# Side-chain swaps in a nanobody against an McjB C-terminal domain-containing protein

The target is a Microcin J25-processing protein McjB C-terminal domain-containing protein from Gammaproteobacteria.

Target sequence: MKDSIIVDIRKVRTALESFDKSDFHYKTCFYKCLDGFPSGCCGDTSNLLGLFLKTAYGKDSLYVSGKGLGNNREKSHAWLLYDDYIIDITADQFNSIGYNLDKVIVSKSSDFHESFSRIDRHEINYDSLCKTPIAGVLHKVNERIRSRRL

Starting nanobody, numbered sequentially: QVQLVESVGGLVQPGDSLRLSCAASGPYFDNYNVAWFRQVPGKEREFVSHIYTNGKAKYADSVEGRFTISRDSAKRTVYLQMNTLAPEDTAAYYCAARLPKGITSLPPERYKSWGQGTLVTVSS

Co-folded model of the target and the binder:
């Protein structure tokens, strides 16, 4: 994976952190989350990042869902598979329960993601996604990234 | 931070079996991956086996088919069953624990918690 793509993924994570909850569309997890981003936002973040990569680089991602973190069958998570890379910018939400994960993960192999006992992969429907509030959030993210380059 | 204590090893004959245990104390044991390493004096530590929190296991080629790693969450313990022992299995055996990261952790320096080691001697 090119370093420029990794840099952009980090910028998306930084931009998402820079907003107040009230800045987000009320139907998104970014607005609804009780403990603030990234907690409870893994699904919407994965869809947003998939749309970002599609519009910026023209390549599809797979939406990946994991269930059963270690022995805990109730814990679930979502991330992307992009060019055989695991991309996860919300894994650090689990640090509150005793993990020590980076804010941005881009790797071909991950012990954390191997810890989920059930993995499902799904194609992203970009046409449908563009009709949801996620598209508006992506616009805000892109604007924030541009303004901070100054 | 987990703390790890290995069981007593032993002196055995070729072809014997031995079971080592690694008992953990401290919070969040169920989050940790656990590995066994072994070391012969004058040589680098060698990977033996690894068990994920979900029970999935990996083995070094030299021990696959002879050794079995397992874990018991209720007892907070990881086991290494060593069958068909040979003189080349003589080493100090160490258990180590690590929180899973967004990379695959293979080298010993990635493990932050270690037991004190236990000697297994296979005579001939």
């Amino acid at each position: 994976m090119k370093d420029s793509i990794i840099v952009d993924i980090r910028k998306v994570r930084t931009a998402l952190e820079s907003f107040d909850k009230s800045d987000f569309h009320y139907k998104t997890c970014f607005y609804k989350c009780l403990d603030g981003f990234p907690s409870g936002c893994c699904g919407d973040t994965s869809n947003l990042l998939g749309l970002f990569l599609k519009t910026a680089y023209g390549k599809d991602s797979l939406y990946v869902s994991g269930k059963g973190l270690g022995n805990n069958r109730e814990k679930s998570h979502a991330w992307l598979l992009y060019d055989d890379y695991i991309i996860d910018i919300t894994a650090d939400q689990f640090n509150s329960i005793g993990y020590n994960l980076d804010k941005v993960i881009v790797s071909k192999s991950s012990d954390f993601h191997e810890s989920f006992s059930r993995i499902d992969r799904h194609e992203i429907n970009y046409d449908s996604l563009c009709k949801t509030p996620i598209a508006g959030v992506l616009h805000k993210v892109n604007e924030r990234i541009r303004s901070r380059r100054l | 931070q987990v703390q790890l204590v290995e069981s007593v090893g032993g002196l055995v004959q070729p072809g014997d079996s031995l079971r080592l245990s690694c008992a953990a104390s401290g919070p969040y044991f169920d989050n940790y991956n656990v590995a066994w390493f072994r070391q012969v004096p004058g040589k680098e530590r060698e990977f033996v086996s690894h068990i994920y929190t979900n029970g999935k296991a990996k083995y070094a080629d030299s021990v696959e088919g002879r050794f079995t790693i397992s874990r018991d969450s209720a007892k907070r313990t990881v086991y290494l069953q060593m069958n068909t022992l040979a003189p080349e299995d003589t080493a100090a055996y160490y258990c180590a624990a690590r929180l899973p990261k967004g990379i695959t952790s293979l080298p010993p320096e990635r493990y932050k918690s270690w037991g004190q080691g236990t000697l297994v001697t296979v005579s001939s």

All structures and effects on binding are computed predictions, not measurements.

## Step 1: Y52G+K101F+T104S

Binder Y52, in CDR2, hydrogen-bonds to target D111 and rests against E114. In CDR3, K101 bonds with target N100 and S110–F112, and T104 with target S109. With these swaps, the binder's predicted hold loosens greatly. No reliable pose emerges, though removing the tyrosine ring plausibly leaves a gap.

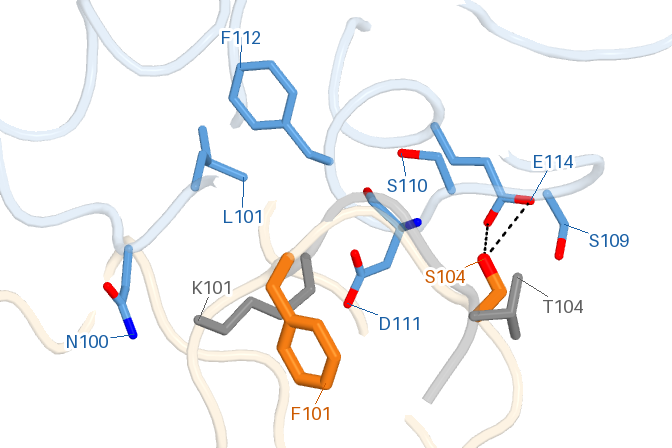
K101F and T104S near target N100 and S109–F112, with old side chains gray, new ones orange and target residues blue. In every panel, a dashed line is a polar contact in that particular model; only those that persist from model to model count as bonds in the text.

## Step 2: N54L+L99H+T104R

Binder N54 hydrogen-bonds to the target's E114 backbone, L99 lies against target Y99, and T104 fits beside target S109 and D111. Predicted binding weakens sharply. The variant cannot be placed with confidence; arginine may be too bulky for position 104.

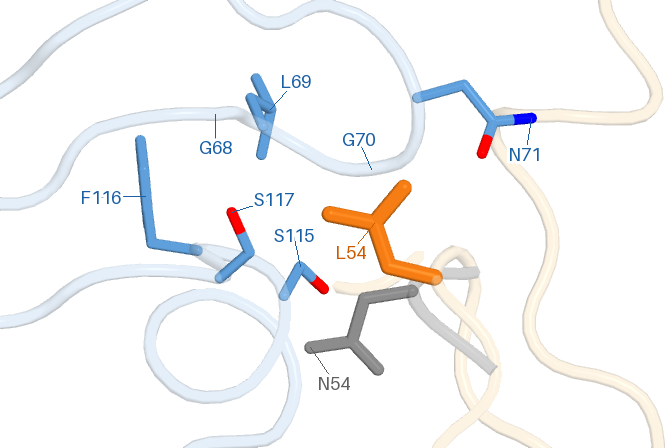
N54L, overlaid on the earlier pose, near target G70, N71 and S115.

## Step 3: Y52G+K101G+T104S

Binder Y52 again gives up the ring beside target D111 and E114, K101 the side chain reaching target N100, and T104 a methyl near target S109. Modelled binding comes out far weaker than the incumbent's, with no dependable pose. Changing phenylalanine to glycine at 101 rescues nothing, casting suspicion on the swaps shared with step 1.

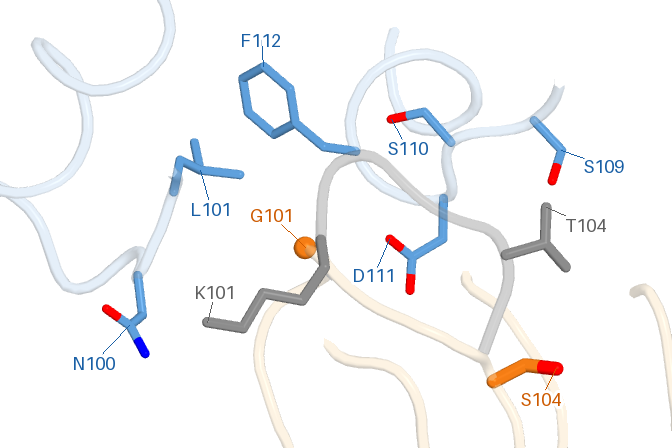
K101G and T104S near target N100 and S109–F112.

## Step 4: T53S+R98N+K101L

Binder T53 grazes target G70, N71 and S115, R98 brushes target D111, and K101 bonds to the target's N100 backbone. The predicted effect is inconsequential, and the incumbent stays. Binder N98 makes no lasting contact, while L101 loses the N100 bond but keeps its backbone bonds to target S110–F112. Position 101 apparently works mainly through its main chain.

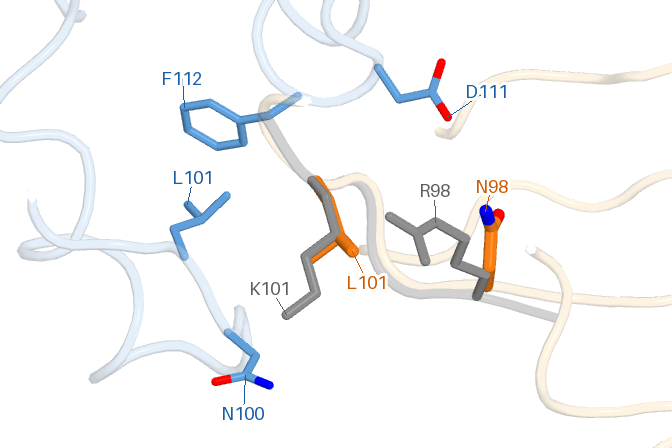
K101L and R98N near target N100, L101, D111 and F112.

## Step 5: N31V+N33H+Y52L

In CDR1, binder N31 hydrogen-bonds to target Y99 and the I97 backbone, and N33 skims target D111, which binder Y52 bonds. The modelled hold loosens considerably. Binder H33 gains a bond to the target's D111 backbone, but V31 and L52 only pack, and K56 loses its salt bridge to target E114. Nonpolar contact seems a poor substitute for these polar links.

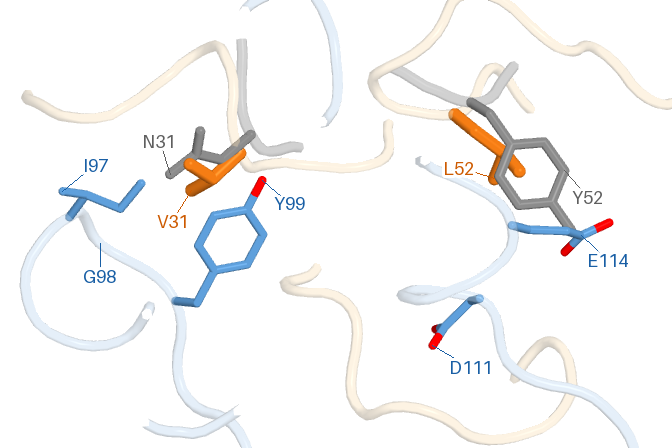
N31V and Y52L near target I97–Y99, D111 and E114.

## Step 6: Y52L+L99M+S105P

Binder Y52 spans target D111 and E114, L99 meets target Y99, and S105 offers target D111 a backbone hydrogen bond. Binding is predicted to weaken greatly. Binder M99 packs against target G98 and Y99, but P105, lacking an amide hydrogen, makes no stable contact. L52 cannot bond to target D111, and binder K56 again loses its salt bridge, suggesting that the tyrosine helps organize CDR2.

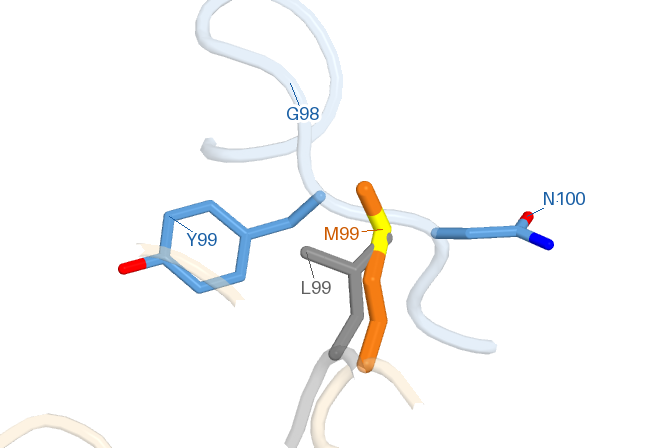
L99M near target G98, Y99 and N100.

## Step 7: R98K+I103T+T104S

Binder R98 only brushes target D111, I103 pairs with its backbone, and T104 bonds to target S109. Predicted binding comes out stronger, and this variant becomes the incumbent. Binder K98 forms a salt bridge with target D111, T103 keeps the backbone pairing, and S104 adds hydrogen bonds to target D111 and the S110 and D111 backbones. The smaller serine may bring its hydroxyl closer, though no swap is isolated. T104S alone now seems unlikely to explain steps 1 and 3.

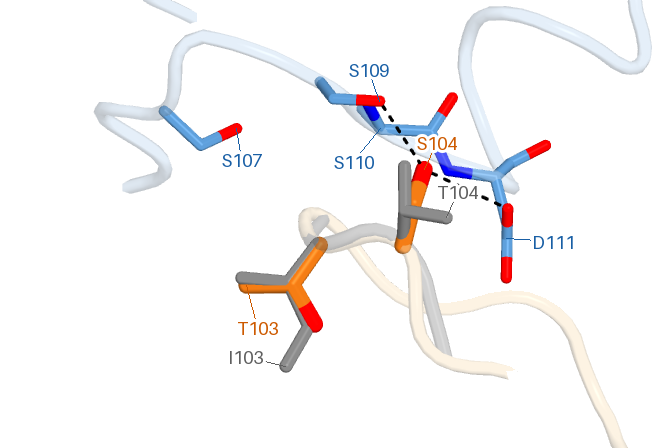
T104S and I103T near target S107 and S109–D111.

## Step 8: N31F+P100Y+S104Q

Binder N31 bonds to target I97 and Y99, P100 nestles against target Y99, D111 and F112, and S104 bonds along target S109–D111. The computed verdict is strongly detrimental, and no credible pose results. All three replacements are larger, so crowding is a reasonable guess.

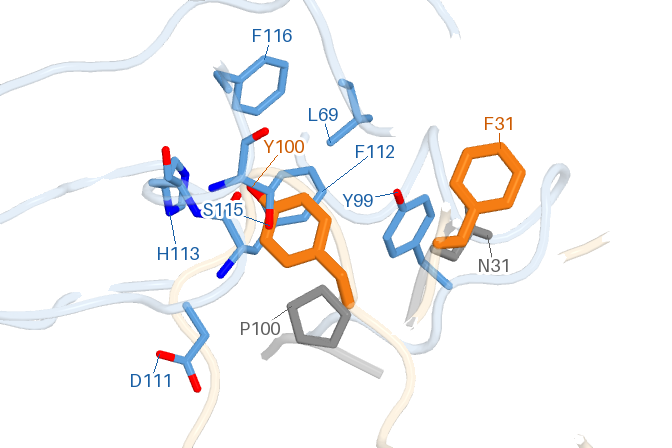
N31F and P100Y, overlaid on the earlier pose, near target Y99, D111 and F112.

## Step 9: Y52N+L99Y+S104A

Binder Y52 and S104 both hydrogen-bond to target D111, while L99 leans on target Y99. The predicted hold slackens markedly. Binder N52 and Y99 only skim the target, A104 retains just its backbone bond to target S109, and K56 loses its salt bridge. Removing both hydroxyls around target D111 probably contributes.

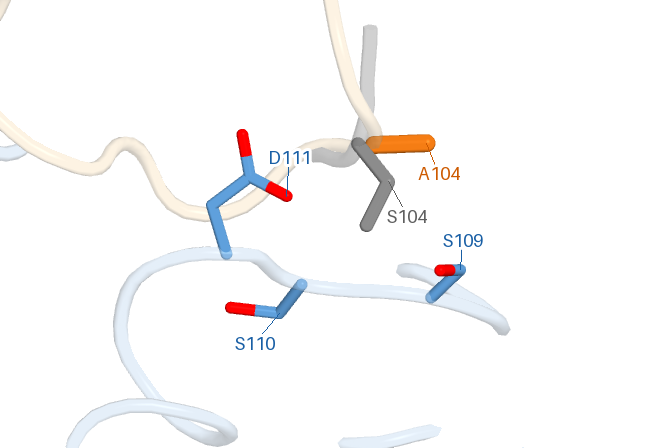
S104A near target S109, S110 and D111.

## Step 10: N31I+T53E+S104L

Binder N31 bonds to target I97 and Y99, T53 grazes target G70 and S115, and S104 bonds along target S109–D111. Modelled binding weakens substantially. Binder E53 gains a hydrogen bond to target Y99, but I31 and L104 cannot make side-chain hydrogen bonds, and binder L99 loses its packing. The new bond apparently cannot repay these losses.

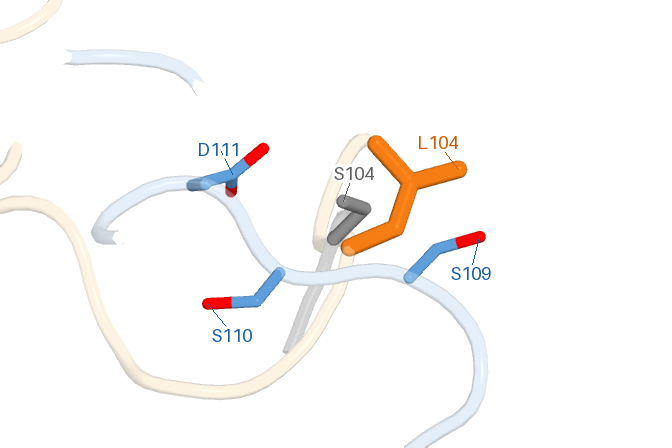
S104L near target S109, S110 and D111.

## Step 11: T53S+S105D+Y111F

Binder T53 lightly touches target G70 and S115, S105 grazes target D111, and Y111 has no persistent target contact. Predicted binding comes out stronger than the incumbent's, and all three swaps carry forward.

Binder S53 remains peripheral, and D105 and F111 hold no target contact. Elsewhere, binder N54 gains contacts with target G70 and S115, and K101 a salt bridge to target D102, while Y52 loses its hydrogen bond and L99 its packing. This mixed exchange does not clearly explain the gain.

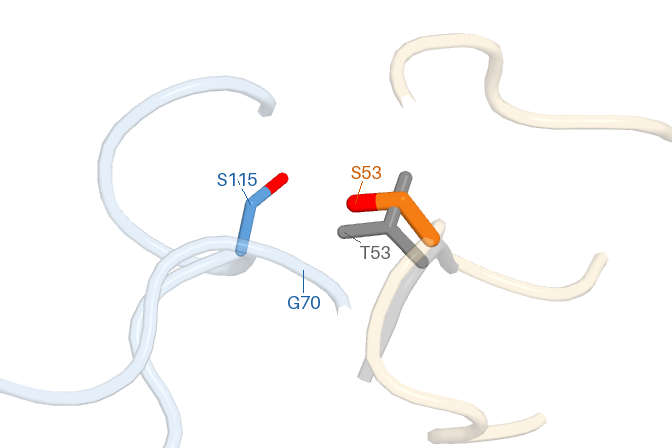
T53S near target G70 and S115.

## Step 12: Y28T+K101L+R110K

Binder Y28 covers target I97 and G98, K101 reaches target N100 and D102, and R110 makes no lasting contact. The computed effect is negligible, so the incumbent stands. Binder T28 only skims its patch, and K110 stays clear. L101 gives up the salt bridge but regains backbone bonds along target S110–F112, and binder Y52 bonds to target D111 again. Gains and losses may cancel.

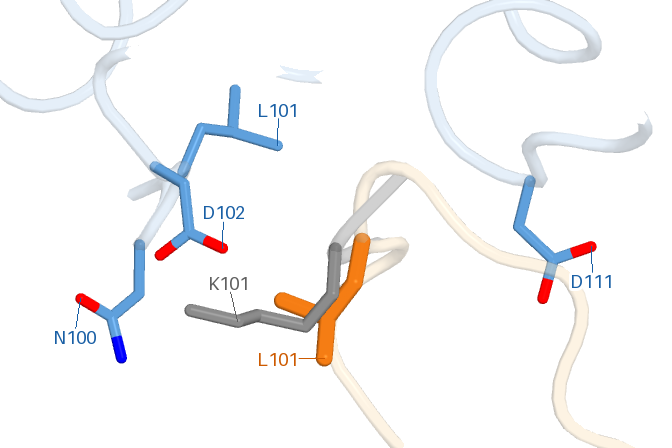
K101L near target N100, L101, D102 and D111.

## Step 13: K56I+S104L+D105N

Binder K56 forms a salt bridge and a hydrogen bond with target E114, S104 only grazes target S109 in this incumbent, and D105 has no stable contact. The predicted hold loosens. All three new side chains merely brush the target, and binder K101 loses its bridge to target D102. Losing the charge opposite target E114 is a likely cost.

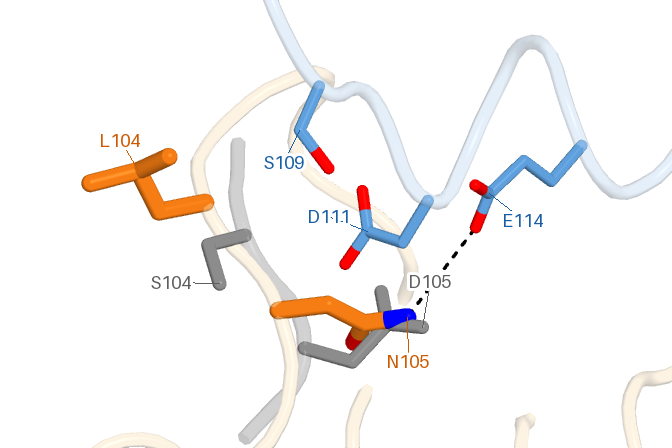
S104L and D105N near target S109, D111 and E114.

## Step 14: L99S+G102T+T103N

Binder L99 lightly touches target G98 and D111, G102 bonds through its backbone to target S107 and D111, and T103 pairs with the D111 backbone. Predicted binding weakens severely, with no trustworthy pose. Position 102 may need glycine's small size or backbone freedom.

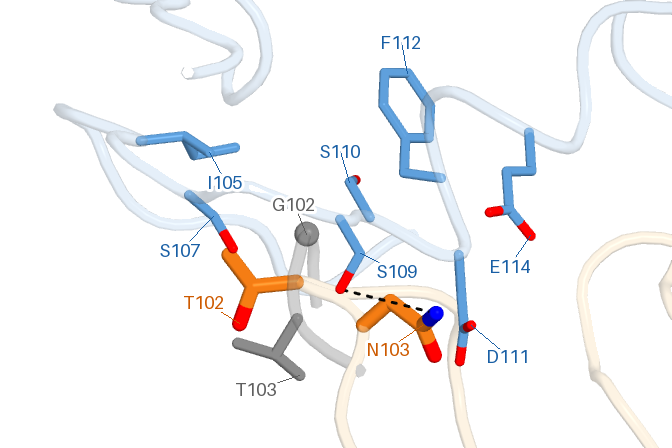
G102T and T103N near target S107 and S109–F112.

## Step 15: Y28F+K101L+P107S

Binder Y28 rests on target I97 and G98, K101 engages target N100, D102 and D111, and P107 has no sustained target contact. Modelled binding comes out stronger, making this the incumbent. Binder F28 preserves the packing, L101 bonds through its backbone to target S110–F112, and S107 stays uninvolved. Binder Y52 recovers its bond to target D111, and K56 adds contacts with target E114 and F116. The contrast with step 12 suggests that a ring suits position 28, although P107S may also contribute.

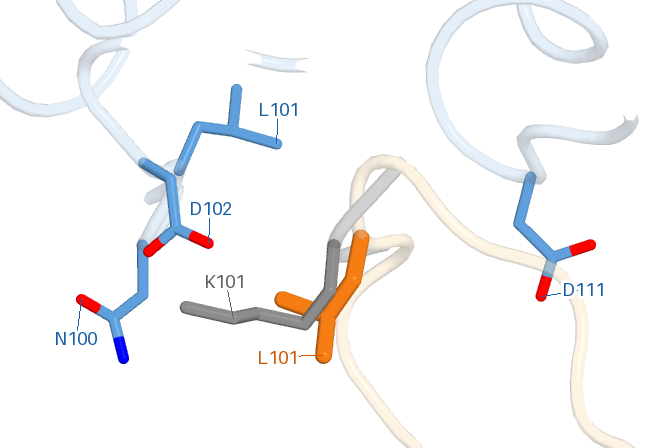
K101L near target N100, L101, D102 and D111.

## The resulting design

The best design carries Y28F+T53S+R98K+K101L+I103T+T104S+S105D+P107S+Y111F. Its interface is confidently modelled, and its predicted binding is far better than the starting nanobody's.

Final sequence: QVQLVESVGGLVQPGDSLRLSCAASGPFFDNYNVAWFRQVPGKEREFVSHIYSNGKAKYADSVEGRFTISRDSAKRTVYLQMNTLAPEDTAAYYCAAKLPLGTSDLSPERFKSWGQGTLVTVSS

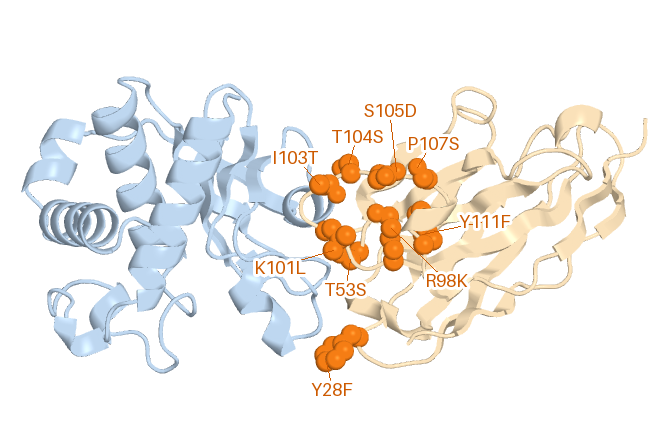
The final complex, with the target pale blue, the binder pale orange and changed side chains as orange spheres.

## What the predictions favor

The interface centers on target S109–F112, where binder residues 101, 103 and 104 pair backbone to backbone. Around target D111, the predictions favor lysine at binder position 98, a small hydroxyl side chain at 104 and tyrosine at 52. Position 101 accepts lysine or leucine, while P100 and G102 seem best retained.

On one flank, target E114 suits the positive charge of binder K56, supported by the hydrogen bonds of N54. On the other, target I97–Y99 suits an aromatic ring at binder position 28, asparagine at 31 and leucine at 99.

Every variant that replaces binder N31, Y52 or L99, or enlarges position 104, is predicted to bind worse. Because the swaps come in groups, these individual preferences remain inferences. Overall, the predictions argue against crowding the CDR3 backbone pairing or trading the polar partners of target Y99, D111 and E114 for hydrophobic side chains.